The site on this PRC-barrel domain-containing protein, from an unclassified Bdellovibrio, poses a problem of mixed chemistry. Its strands lay out greasy side chains next to charged ones, with loops around the edge, so a binder has to cover the hydrophobic patches while giving nearby polar groups suitable partners. Every structure and every effect on binding described here is computed, not measured.

The target sequence: MKLTSVAASLMISLFCLSAQAGKPTLICLFTDPTIRMVVLAKGEKIGQVGDMVTYEHYTTPGVMGYVTESFIKDGALSMKVSDIAEDDVILEVAFGKPGRDENTGRTYENAGLLKTAKDQVIVYGGCDLVP

The starting design, a 78-residue minibinder: SKEEKAKKLREELKQTIINFKNKYEKLKKKGVSEEDLEKFKEAAAYSLADIVIQYAVLVTGKEPDIKEFKDEFKSIFN

In the starting model, the binder's second helix lies across the strands, with its first and third helices making contacts on either side. Each mutant is built from the current lead, the best design so far, and compared with it.

## Valine at 43

Following A43->V, predicted binding to the target is sharply reduced. The binder's A43, on helix 2, sits against target V38, L40 and T54. Valine keeps all three contacts, and binder K39 even picks up target L40, so lost contacts don't explain the drop. Possibly the space is too tight for a branched side chain, which is also less comfortable in a helix.

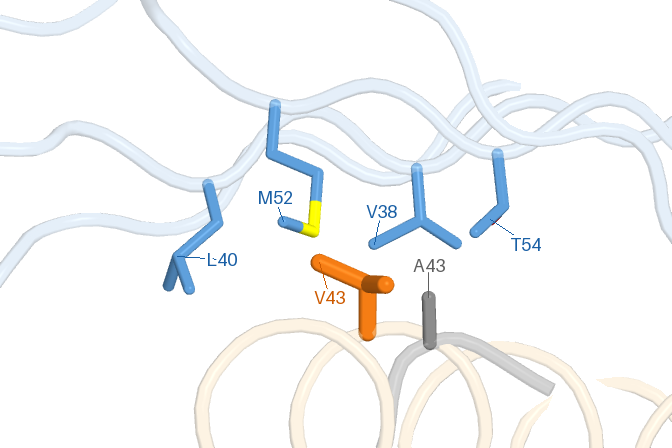
A43->V beside target V38, L40, M52 and T54, with the old side chain gray, the new one orange and target residues blue. In every panel, a dashed line is a polar contact in that particular model; only those that persist from model to model count as bonds in the text.

## Glutamine at 19

The N19->Q mutant falls far short of the current lead in the prediction. On helix 1, binder N19 hydrogen-bonds to target E56 and rests against P61. With glutamine, the model cannot place the binder reliably. The amide is the same, so the extra methylene may push it out of position.

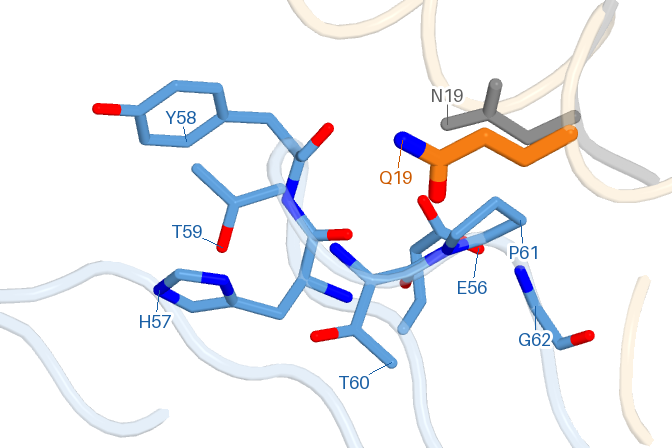
N19->Q overlaid on the earlier pose, near target E56 and the stretch through P61 and G62.

## Glycine at 43

For A43->G, the model gives badly impaired binding. No dependable pose emerges. Glycine removes the methyl that meets target V38, L40 and T54, and it tends to loosen helices. Together with valine, this suggests a narrow tolerance for size.

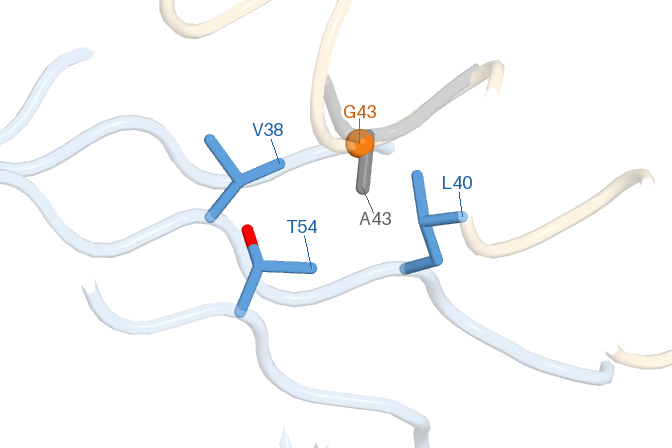
A43->G overlaid on the earlier pose, with target V38, L40 and T54.

## Histidine at 40

With F40->H, the binder is predicted to be much looser than the current lead. Binder F40, on helix 2, covers target T54 and M64, and the mutant's placement is uncertain. Histidine still has a ring, but a smaller, more polar one, probably a poor partner for methionine.

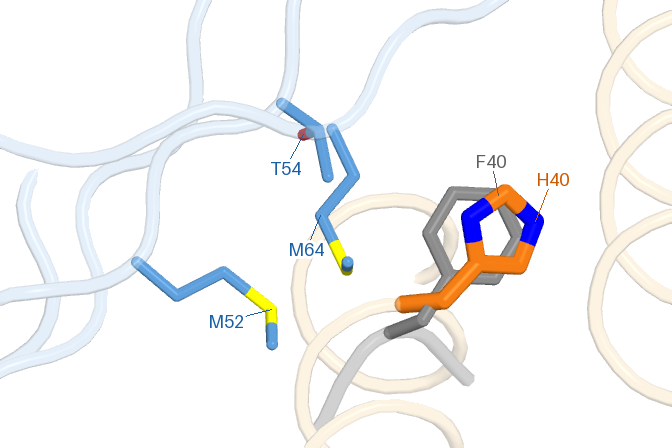
F40->H overlaid on the earlier pose, with target M52, T54 and M64.

## Aspartate at 42

After E42->D, modelled binding drops steeply. Binder E42 leans on target L40 from helix 2, and the mutant has no trustworthy pose. The charge is unchanged, which points to glutamate's longer carbon stem, or its greater liking for helices, as the useful feature.

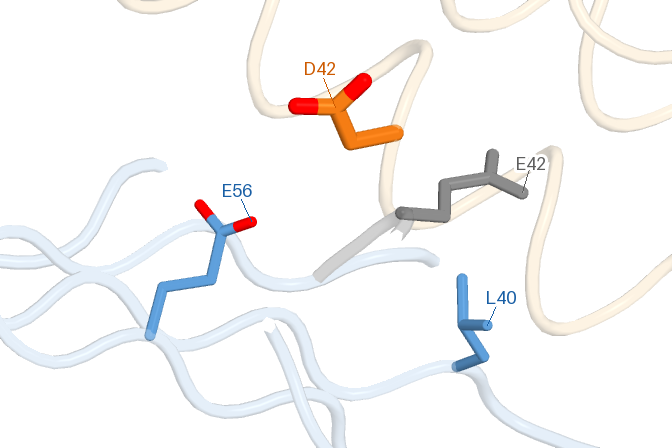
E42->D with target L40 and E56.

## Threonine at 40

The F40->T mutant is predicted to underperform the current lead by a wide margin. Again the model settles on no convincing complex. Threonine likely falls short of covering target T54 and M64, and both swaps here fit a need for a large nonpolar side chain.

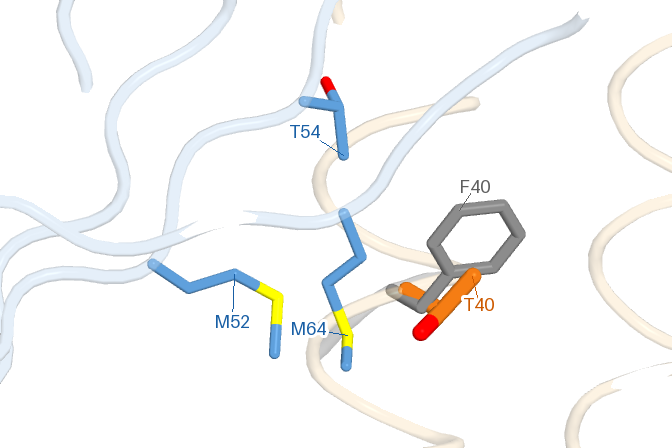
F40->T overlaid on the earlier pose, with target M52, T54 and M64.

## Proline at 43

The model's verdict on A43->P is severely impaired binding. Alanine's fit against target V38, L40 and T54 gives way to an uncertain pose. Proline lacks the backbone NH that a helix needs, so it may distort helix 2 right where it meets the target.

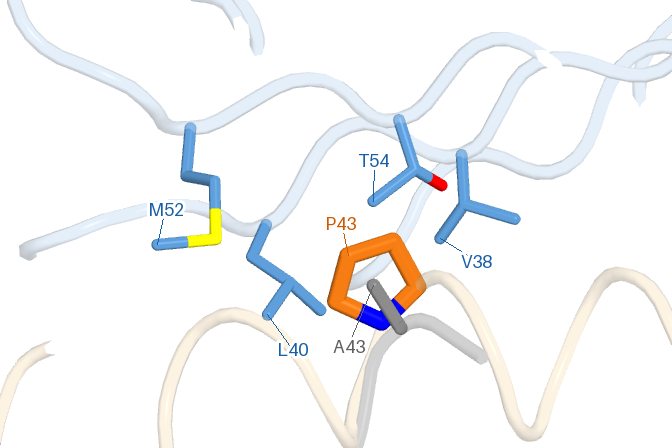
A43->P overlaid on the earlier pose, with target V38, L40, M52 and T54.

## Proline at 23

K23->P is expected to bind far more loosely than the current lead. Binder K23 lies along target G62 and V63, and the mutant cannot be placed with confidence. Proline removes that long side chain and probably kinks helix 1, and either could be responsible.

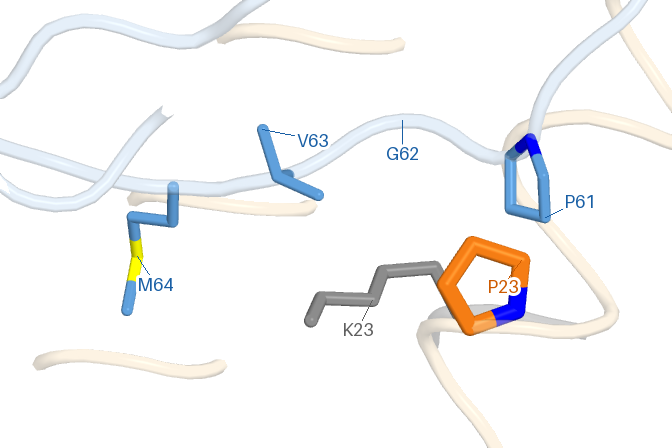
K23->P with target P61, G62, V63 and M64.

## Aspartate at 46

Following Y46->D, computed binding is greatly reduced. Binder Y46 spreads from helix 2 over target T25, I27 and V38, a largely hydrophobic patch. The mutant yields no reliable pose, plausibly because a short, charged side chain covers little of that patch and is costly to bury there.

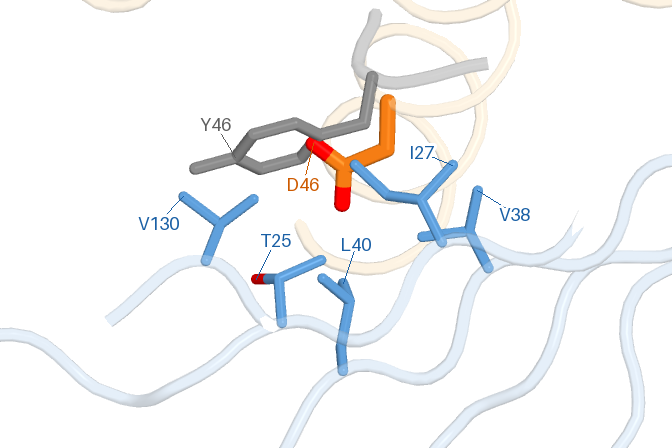
Y46->D overlaid on the earlier pose, with target T25, I27, V38, L40 and V130.

## Tyrosine at 54

Against the current lead, Q54->Y fares far worse in the prediction. Binder Q54, further along helix 2, hydrogen-bonds to target R36 and D101 while touching L29 and T104. Tyrosine leaves the pose in doubt. An amide can donate and accept hydrogen bonds in a compact space, an arrangement a bulky ring is unlikely to reproduce.

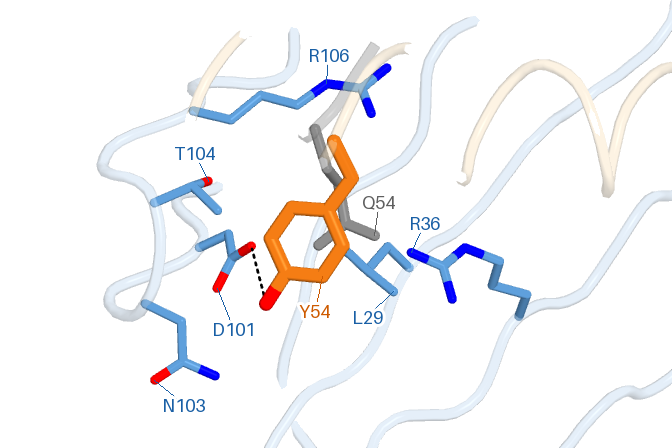
Q54->Y with target L29, R36, D101, N103, T104 and R106.

## Threonine at 12

For E12->T, the model gives improved binding. Binder E12, on helix 1, only grazes target T34, and threonine makes no consistent contact at all. Elsewhere, binder Y46 gains a contact with target V130. The effect may be indirect, since the contacts at position 12 don't explain it. This mutant becomes the current lead.

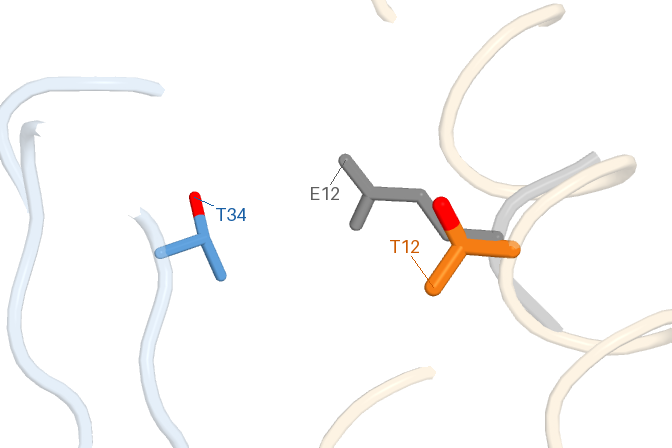
E12->T with target T34.

## Valine at 43, alongside T12

Added to the new lead, A43->V is predicted to make the binder much looser. Valine again touches target V38, L40 and T54, but this time the binder shifts and its F40 loses target T54. That movement is consistent with too little room for anything larger than alanine.

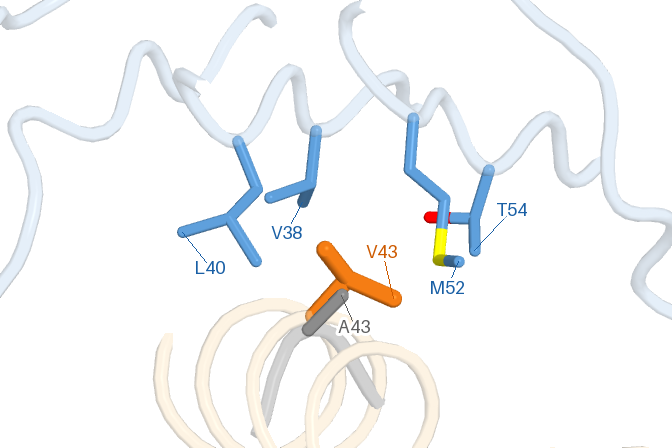
A43->V with the old binder overlaid on the new pose, beside target V38, L40, M52 and T54.

## Tyrosine at 20

Following F20->Y, predicted binding is enhanced. On helix 1, binder F20 rests against target E56 and G62. Tyrosine keeps both contacts, adds P61, and forms hydrogen bonds to E56 and the backbone of G62. The likely benefit is a hydroxyl that finds polar partners while the ring goes on packing.

Nearby, binder T12 and Q15 now touch target T59, and binder N19 hydrogen-bonds to its backbone. Two contacts go, binder T16 with target E56 and binder F40 with target T54. The current lead now carries both E12->T and F20->Y.

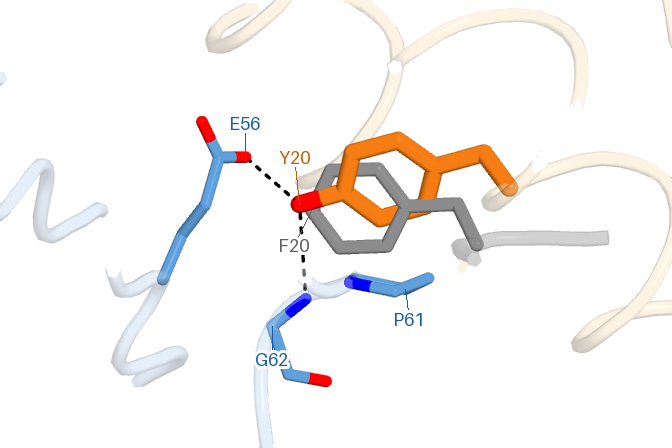
F20->Y with target E56, P61 and G62.

## Methionine at 39

The K39->M mutant roughly matches the current lead in the prediction. Binder K39, on helix 2, lies against target L40 and M52. Methionine keeps both and adds target K42, suggesting that a long carbon chain serves here with or without a charge. The lead keeps its lysine.

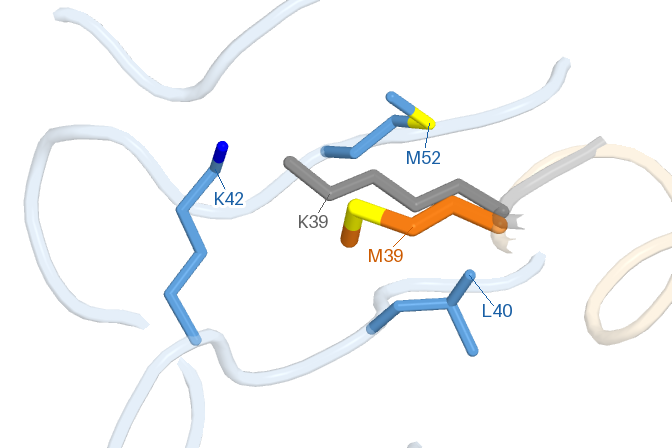
K39->M with target L40, K42 and M52.

## Histidine at 8

For K8->H, modelled binding is essentially unaltered. Neither side chain at this helix 1 position makes lasting contact with the target, which probably explains the indifference. The swap is not carried forward.

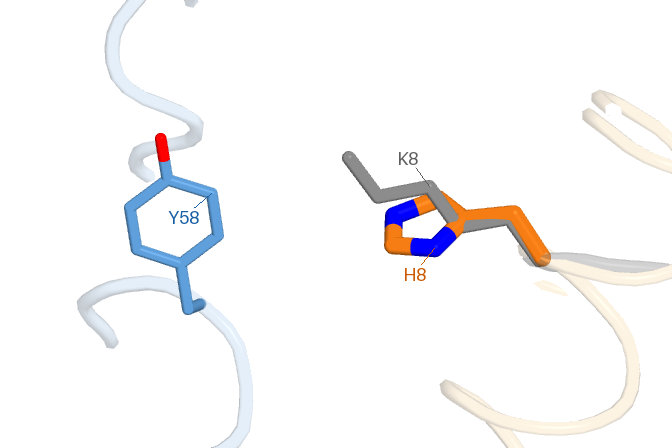
K8->H with target Y58.

## Alanine at 16

With T16->A, the binder is expected to be far looser than the current lead. Binder T16 only brushes target E56, Y58 and T59, and alanine brushes just E56. Yet the binder's T12, Q15 and N19 all lose their contacts with target T59, although its F40 regains target T54. Threonine may help seat helix 1 against that loop despite touching it so lightly.

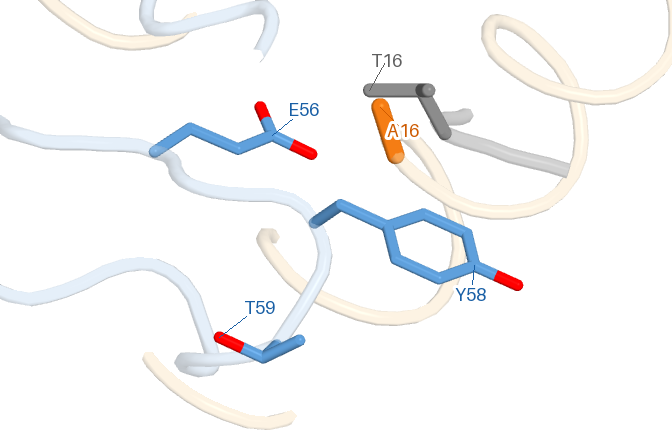
T16->A with target E56, Y58 and T59.

## Glutamine at 58

After L58->Q, predicted binding is reduced, though less drastically than in the other losses. Both side chains touch target T104 from the end of helix 2. However, binder K5 loses its hydrogen bond to the backbone of target N103, and binder Q54 loses target L29. Leucine's nonpolar bulk may keep these neighbors in place. The lead keeps L58.

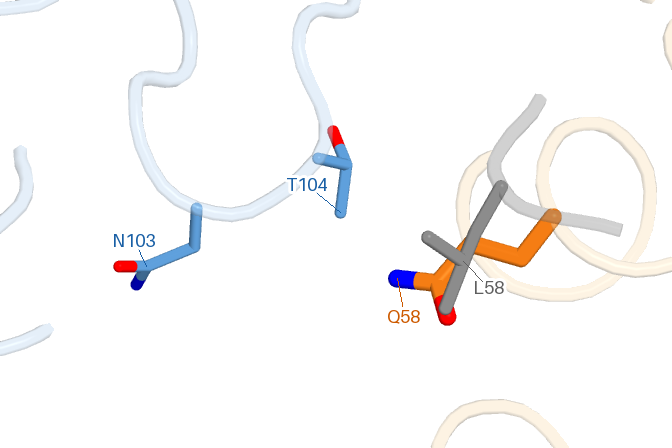
L58->Q with target N103 and T104.

## What the target favors

The best design overall carries E12->T and F20->Y. It is predicted to bind far better than the start, and its interface is modelled with confidence.

Its sequence: SKEEKAKKLRETLKQTIINYKNKYEKLKKKGVSEEDLEKFKEAAAYSLADIVIQYAVLVTGKEPDIKEFKDEFKSIFN

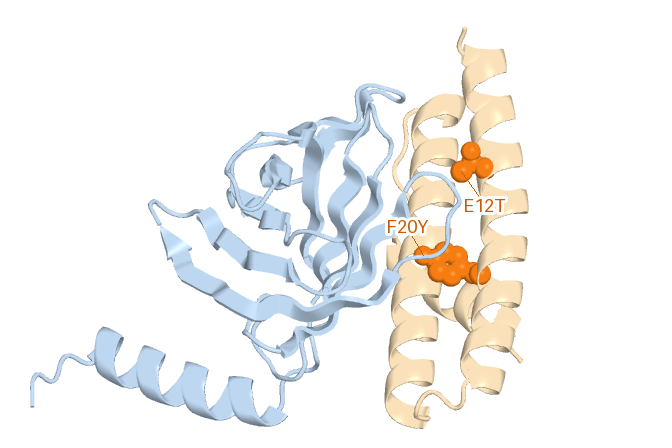
The final complex, with the target pale blue, the binder pale orange and the side chains that differ from the start as orange spheres.

On binder helix 2, the predictions favor close packing against the strands: a large nonpolar ring at 40 for target M64, alanine at 43 against target V38 and T54, and an aromatic at 46 over target T25, V38 and V130. Glutamate is preferred to aspartate at 42 and leucine to glutamine at 58, while 39 accepts lysine or methionine.

The charged part of the site appears to want matched polar partners. Binder Q54 bonds to target R36 and D101. Binder D50 forms salt bridges with target R36 and R106, and binder E63 with R106, though neither acid was varied.

On helix 1, the predictions favor tyrosine at 20, bonding to target E56 and the G62 backbone, supported by asparagine at 19 and threonines at 12 and 16 along the target's T59 loop. They argue against proline within the contacting helices, small or polar replacements for the packing rings, and a bulky ring at 54. Even mild-looking swaps need care, since adding or removing a single methylene, at 19 or 42, is enough to unsettle the modelled complex.